Side-chain replacements in a nanobody against an HTH hxlR-type domain-containing protein

The target was an HTH hxlR-type domain-containing protein, with this sequence: MIATASTPFAADVYSADCGSREIFGHVTSKWGVLVLAALAPGTQRWAELRRRIGGISEKMLAQTLRTLEEDGFVHREAHPVIPPRVDYSLTPLGAELAERLLPVVDWIEEHAVPLIEARDARKN

The starting nanobody, numbered sequentially along its chain, was: QLQLVESGGGLVQAGGSMRLSCAASGTSKLRVVGWHRQAPGKQRELVAKIVLRFTHYDDSVKGRFTISRDNTKNTVYLQMNSLKVEDTAVYYCAASENYKPTPDYWGQGTQVTVSS

The two are predicted to dock like this:
Amino acid sequence: MIATASTPFAADVYSADCGSREIFGHVTSKWGVLVLAALAPGTQRWAELRRRIGGISEKMLAQTLRTLEEDGFVHREAHPVIPPRVDYSLTPLGAELAERLLPVVDWIEEHAVPLIEARDARKN
Amino acid sequence: QLQLVESGGGLVQAGGSMRLSCAASGTSKLRVVGWHRQAPGKQRELVAKIVLRFTHYDDSVKGRFTISRDNTKNTVYLQMNSLKVEDTAVYYCAASENYKPTPDYWGQGTQVTVSS
Repeated sequence: MIATASTPFAADVYSADCGSREIFGHVTSKWGVLVLAALAPGTQRWAELRRRIGGISEKMLAQTLRTLEEDGFVHREAHPVIPPRVDYSLTPLGAELAERLLPVVDWIEEHAVPLIEARDARKN
Repeated sequence: QLQLVESGGGLVQAGGSMRLSCAASGTSKLRVVGWHRQAPGKQRELVAKIVLRFTHYDDSVKGRFTISRDNTKNTVYLQMNSLKVEDTAVYYCAASENYKPTPDYWGQGTQVTVSS
């Protein structure tokens, strides 16, 4: 081992091989951010999420929810009733994360129209 | 110095409708807005809230109540339909300037009484 002063056990999202980079990718993806934001107000059923997130396919919603559940941000609760009911909610850690992502979504909504107009004006 | 002022409460017969309003004074942008209620002898409970574009409702009011907001008037509404005697409570407007789950500001409350 060369004598560079290293912090060998710190997470590093700039390292492609670090597990923190993988989590970063999940929570900054289009569908990841949108699912986390949609769950911020409270528990929702599958159909509610699908309806609220325009353009998401059933396959992509299922994959996104599974990934976020495996990461520990989403809690899935299947109720033993007839017909079956599955609820999705944020874990405490997922709620902390959503708190930090919602300002980004909000900022984009505030600035998107002027940004698009300026971009279109830069075209000839 | 954000202040929340509720209006629109009163007496209504079961099965009736009522609309509550909450005017926010001040210059702050409200990130989370909602309605809570407290029945006599019970704890204050969430009725509905808005985070960004998404609404959430307590199961007891889902399908009967609708929360909305008008950003140009800085006002939050609760439309209450198909009212039941168990909806009788003091209704409080609540809001936050950030995305924390707990409200920063509360109104004084407005009484809603549903008679049979």

Every structure and effect described here came from computational prediction, and none was measured.

The first variant, p.His56Tyr/p.Tyr99Val, was flagged for a large predicted loss of affinity against the starting design, which remained the template, meaning the best design so far. The binder's His56, in CDR2, had rested against target Pro41 and Gly42. Its Tyr99, in CDR3, had lain across target Glu99, Leu102, Pro103 and Asp106 and hydrogen-bonded to that aspartate. Valine has neither the reach nor the hydroxyl for that job, but the variant could not be placed reliably, and either replacement might have been responsible.

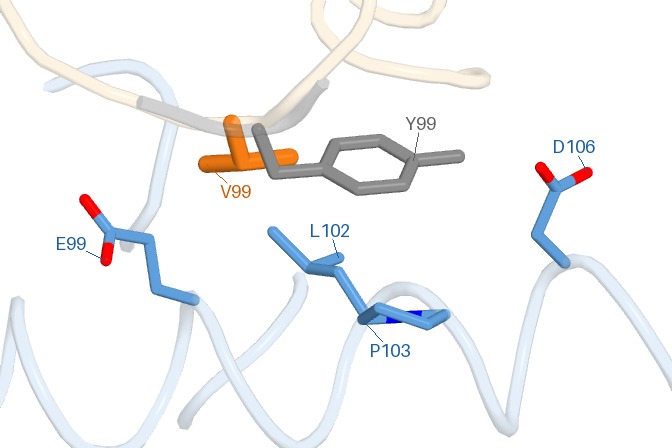
Here p.Tyr99Val is laid onto the template's pose, with the old side chain gray, the new one orange, and target Glu99, Leu102, Pro103 and Asp106 blue. Each close-up shows one of several predicted models, with close polar atoms joined by dashes; the text goes by what most predictions agree on, which may be fewer bonds.

The predicted affinity of p.Val51Trp/p.Lys100His came out far behind that of the template. The binder's Val51, in CDR2, had sat against target Pro41 and Leu102, and its Lys100, in CDR3, against target Glu99. No dependable complex emerged, and the pair was dropped. Tryptophan may have been too large for the space valine occupied, although its effect was not separated from that of the histidine.

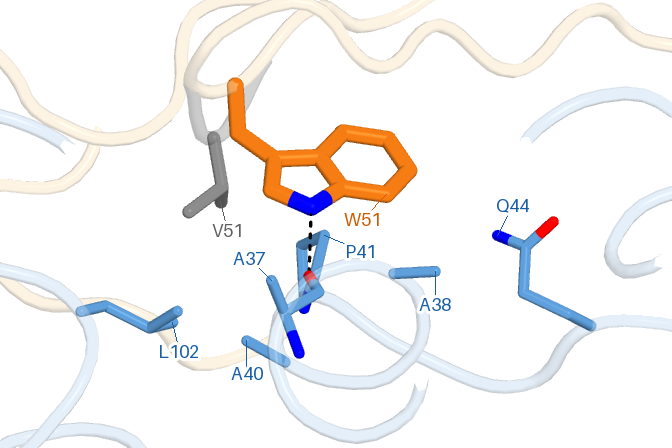
The p.Val51Trp replacement is shown among target Ala37, Ala38, Ala40, Pro41, Gln44 and Leu102.

Relative to the template, p.Thr55Trp was predicted to favor complex formation. This CDR2 threonine had hydrogen-bonded to target Arg52. Tryptophan kept a backbone hydrogen bond to that arginine, packed against it, and added a backbone bond to target Gln44. A broad aromatic ring suits the flat end of an arginine, which may explain the gain. Elsewhere, binder Val51 reached target Ala40, binder His56 bonded to the backbone of target Thr43, and binder Asp59 formed a salt bridge with target Arg85. This variant became the template.

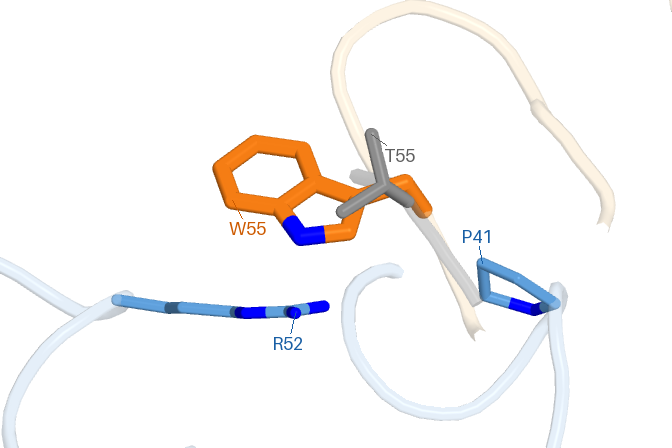
The p.Thr55Trp replacement is shown beside target Pro41 and Arg52.

With p.Leu52Met/p.Tyr99Val, modelled binding came out far weaker than for the template, which stayed in place. The binder's Leu52, in CDR2, had leaned on Leu102, Val105 and Asp106 of a target helix, the same one that binder Tyr99 covered. Both replacements thus altered residues facing that helix, but without a trustworthy pose their new contacts could not be read.

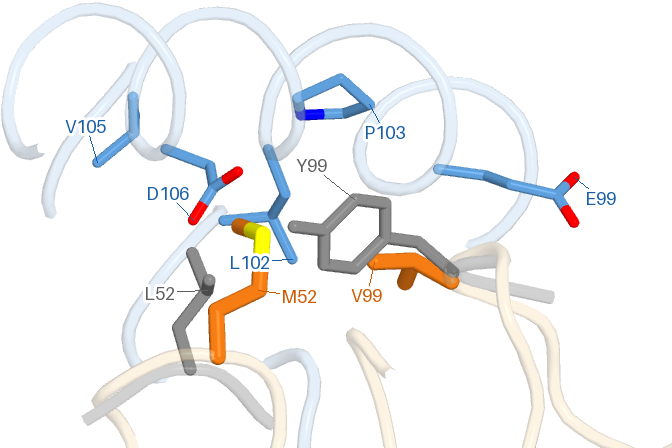
The p.Leu52Met/p.Tyr99Val pair is shown with target Glu99, Leu102, Pro103, Val105 and Asp106.

The p.Tyr99Ile variant was predicted to be a far weaker binder than the template and was set aside. Here a single replacement was enough to leave the nanobody without a well-defined position on the target. Isoleucine is hydrophobic, so hydrophobicity alone apparently did not suffice. The tyrosine's ring, its hydrogen bond to target Asp106, or both probably mattered, which would also fit the two variants that put valine there.

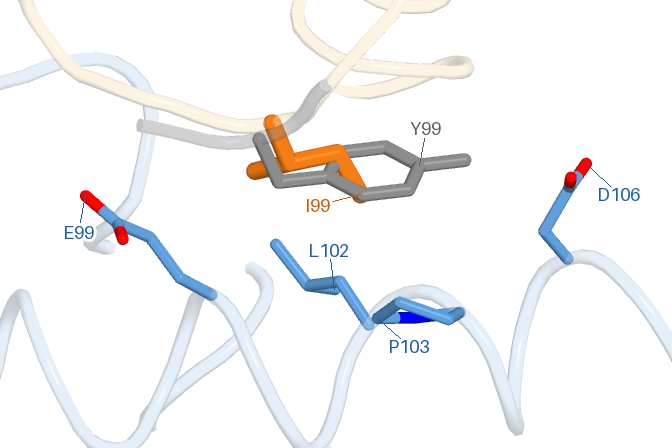
The p.Tyr99Ile replacement is shown facing target Glu99, Leu102, Pro103 and Asp106.

For p.His56Tyr/p.Asn98Ser, the prediction flagged a gain in affinity over the template, and both replacements were carried forward. Binder Tyr56 covered target Pro41, Gly42 and Thr43 as histidine had, though without the hydrogen bond to the Thr43 backbone. In CDR3, Ser98 just grazed target Glu99, where asparagine had made no lasting contact. The larger ring may have suited the target loop, but the credit could not be divided. Its acceptance here did suggest that losing Tyr99 had been the first variant's main trouble.

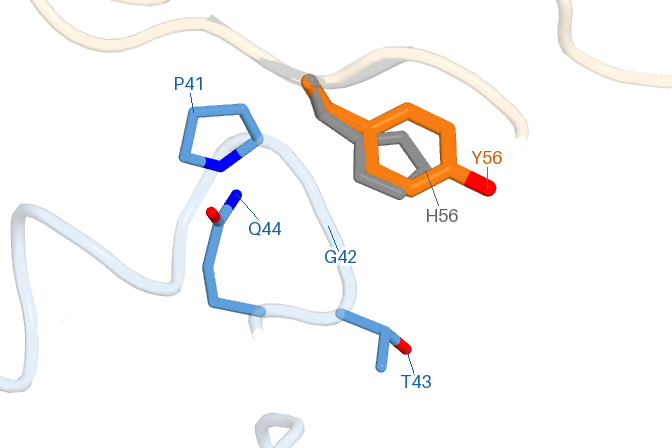
The p.His56Tyr replacement is shown along target Pro41, Gly42, Thr43 and Gln44.

Set against this new template, the computed affinity of p.Val51Ile/p.Tyr57Leu came out ahead, and the variant took its place. Binder Ile51 met target Ala40, Pro41 and Leu102, just as valine had, while CDR2 position 57 had no stable contact before or after. One extra carbon may have filled the nonpolar patch better where tryptophan had perhaps overfilled it, though an indirect contribution from Leu57 could not be excluded.

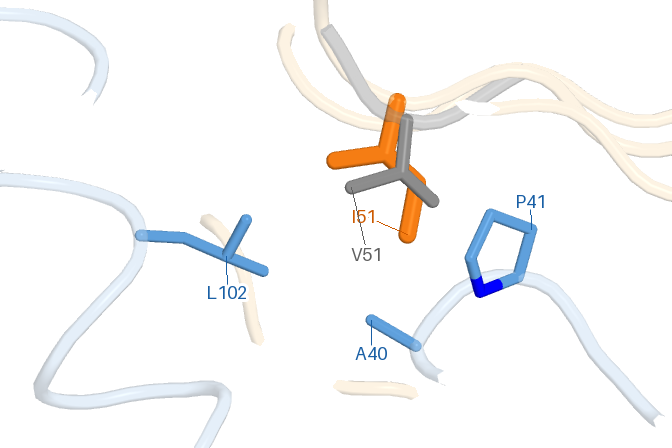
The p.Val51Ile replacement is shown with target Ala40, Pro41 and Leu102.

Relative to the template, p.Val32Leu seemed to leave predicted complex formation about the same. Neither side chain at this CDR1 position engaged the target consistently, so the added bulk presumably had little to act on at the interface. Valine was retained.

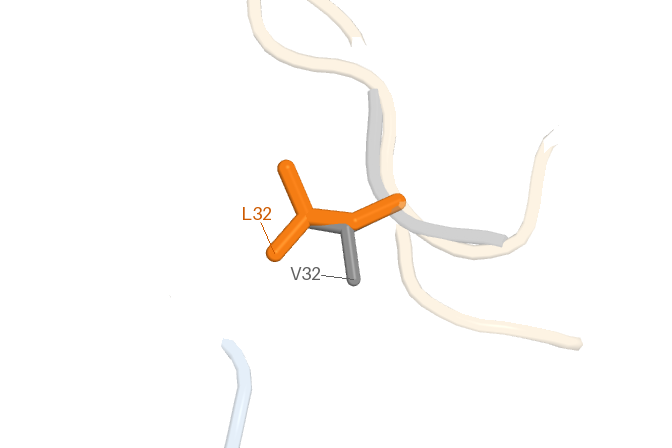
The p.Val32Leu replacement is shown with no target residue near enough to draw.

With p.Leu52Tyr, predicted binding came out far weaker than for the template, so leucine stayed. It had been touching target Val105 and Asp106. Tyrosine instead touched target Leu102, Val105 and Glu109 and hydrogen-bonded to the glutamate, while binder Phe54 picked up target Arg52. However, neither position 52 nor Tyr99 of the binder now packed against target Asp106. The bigger ring may have disturbed the fit along the helix, at a cost the new contacts did not repay.

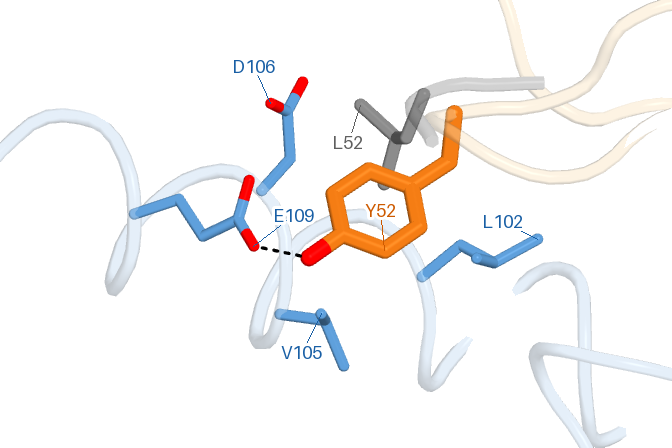
The p.Leu52Tyr replacement is shown against target Leu102, Val105, Asp106 and Glu109.

The p.Arg53Ile/p.Trp55Thr variant was modelled as a weaker binder than the template and was not kept. Binder Arg53, in CDR2, had formed a salt bridge with target Glu109, whereas isoleucine found no steady partner. Threonine, back at position 55, held the backbone bond to target Gln44 but lost both the packing and the backbone bond with target Arg52. Either loss could have contributed.

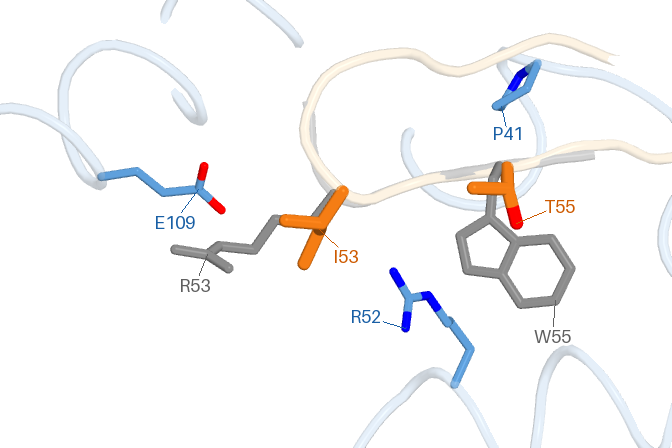
The p.Arg53Ile/p.Trp55Thr pair is shown with target Pro41, Arg52 and Glu109.

The p.Pro101Gly replacement was flagged as making little difference to predicted affinity, and the template stood. Proline and glycine alike only brushed target Glu99 from CDR3. The salt bridge between binder Arg31 and target Asp106 disappeared without evident cost, suggesting that this CDR1 contact carried little weight.

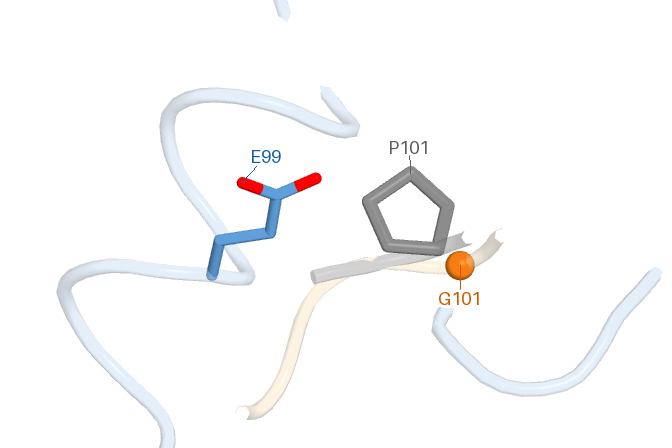
The p.Pro101Gly replacement is shown near target Glu99.

The expected affinity of p.Trp55Val/p.Lys100Asn fell behind that of the template, and the pair was discarded. Binder Val55 kept the backbone bond to target Gln44 but let go of target Arg52. Binder Asn100 gained a backbone hydrogen bond to target Glu99, which lysine had only skimmed. Losing the arginine contact seemed the likelier cause, although the two replacements were not tested apart.

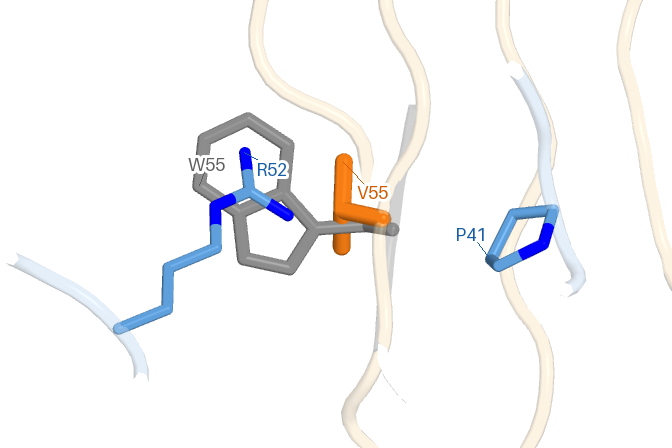
The p.Trp55Val replacement is shown with target Pro41 and Arg52.

Compared with the template, p.Trp55Asp was predicted to disfavor complex formation, and tryptophan was kept. Aspartate preserved the backbone bonds to target Gln44 and Arg52, and even made a salt bridge with the arginine. What it lacked was the packing. An exposed charge pair must compete with water, so covering this arginine with a ring was plausibly worth more than matching its charge, a reading that also fitted threonine and valine.

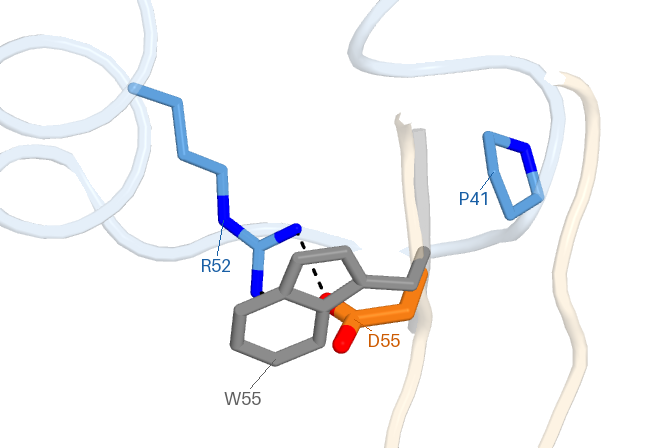
The p.Trp55Asp replacement is shown next to target Pro41 and Arg52.

With p.Leu52Phe/p.Tyr56Leu, computed binding came out far weaker than for the template, and neither replacement was adopted. Binder Phe52 spread beyond target Val105 and Asp106 to Leu102 and Glu109, and binder Lys29 gained a salt bridge with target Glu110. Binder Leu56, meanwhile, kept target Pro41 but lost Gly42 and Thr43. An aromatic ring at position 52 had again accompanied a large loss, though poorer coverage of the loop may have shared the blame.

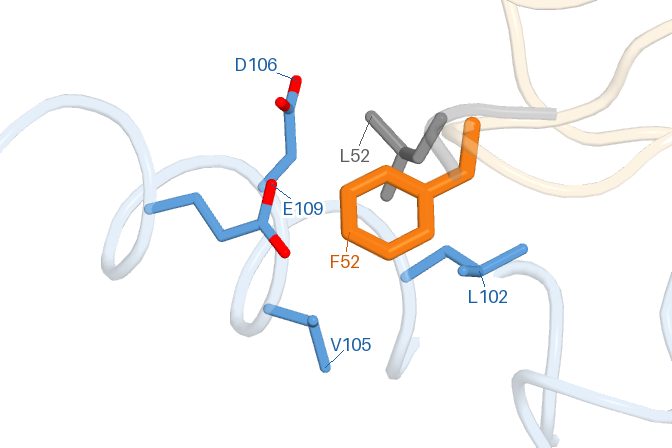
The p.Leu52Phe replacement is shown with target Leu102, Val105, Asp106 and Glu109.

The p.Lys49Glu/p.Tyr99Arg variant was, by prediction, a far weaker binder than the template and went no further. It reversed the charge of a CDR2 lysine that had touched target Pro41, and it removed the tyrosine from the target helix. Arginine might have seemed a match for target Glu99 and Asp106, yet no convincing pose was found, as with every other replacement of Tyr99. The share owed to binder Glu49 remained unknown.

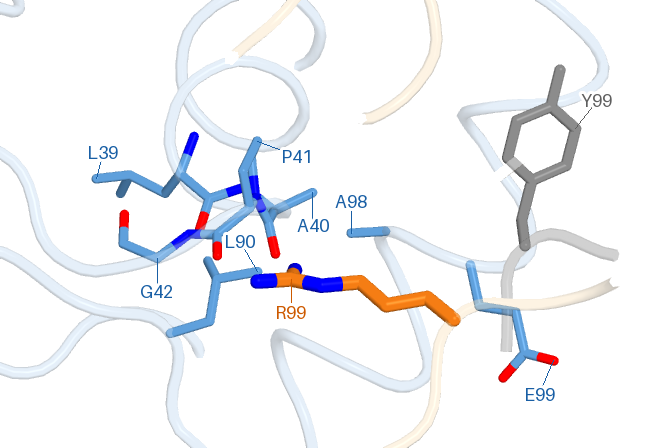
Here p.Tyr99Arg is laid onto the template's pose, near target residues including Leu39, Ala40, Pro41, Leu90 and Glu99.

The p.Trp55Glu/p.Tyr56Gln variant was flagged for a large loss of predicted affinity, leaving the template unchanged. The binder's neighboring rings had covered target Arg52 and the loop from Pro41 to Thr43. With flexible polar side chains in their place, the complex could not be modelled with confidence. Lost aromatic packing was a reasonable explanation, though it could not be assigned to one position.

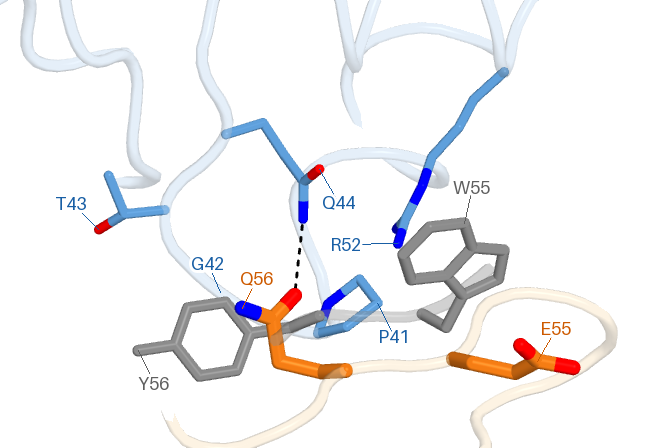
The p.Trp55Glu/p.Tyr56Gln pair is shown with target Pro41, Gly42, Thr43, Gln44 and Arg52.

The best design overall therefore carried p.Val51Ile/p.Thr55Trp/p.His56Tyr/p.Tyr57Leu/p.Asn98Ser. It was predicted to bind far better than the starting nanobody, through a confidently modelled interface, and its sequence was: QLQLVESGGGLVQAGGSMRLSCAASGTSKLRVVGWHRQAPGKQRELVAKIILRFWYLDDSVKGRFTISRDNTKNTVYLQMNSLKVEDTAVYYCAASESYKPTPDYWGQGTQVTVSS

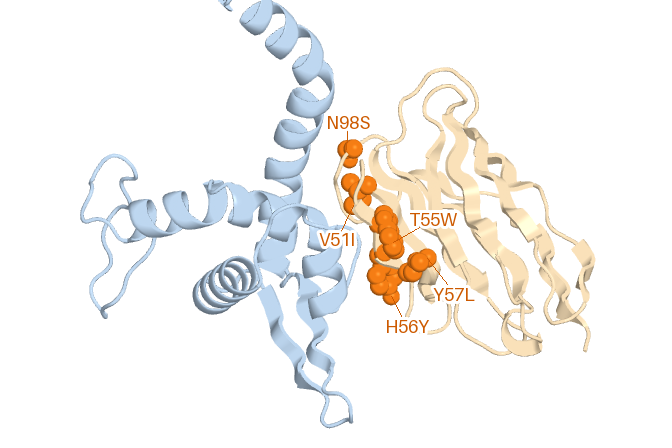
The whole final complex is shown with the target pale blue, the binder pale orange, and the side chains that differ from the start as orange spheres.

So what did this target want from a binder? The predictions favored an interface carried by CDR2 together with Tyr99 of CDR3. Along the target helix from Glu99 to Glu109, they favored tyrosine at binder position 99, hydrogen-bonded to target Asp106, leucine at 52, and probably arginine at 53 to pair with target Glu109. Around target Pro41 and Leu102, the best design placed a medium-sized aliphatic residue, Ile51, along with Phe54, which was never varied. For target Arg52 and the nearby loop, the predictions favored aromatic rings, clearly tryptophan at binder position 55 and less certainly tyrosine at 56.

They argued against giving up Tyr99, putting a ring at position 52, or using small or acidic residues at 55. On the weaker evidence of paired replacements, they also disfavored a very bulky residue at 51 and a nonaromatic one at 56. An added hydrogen bond or salt bridge did not rescue predicted binding when well-fitted packing was lost.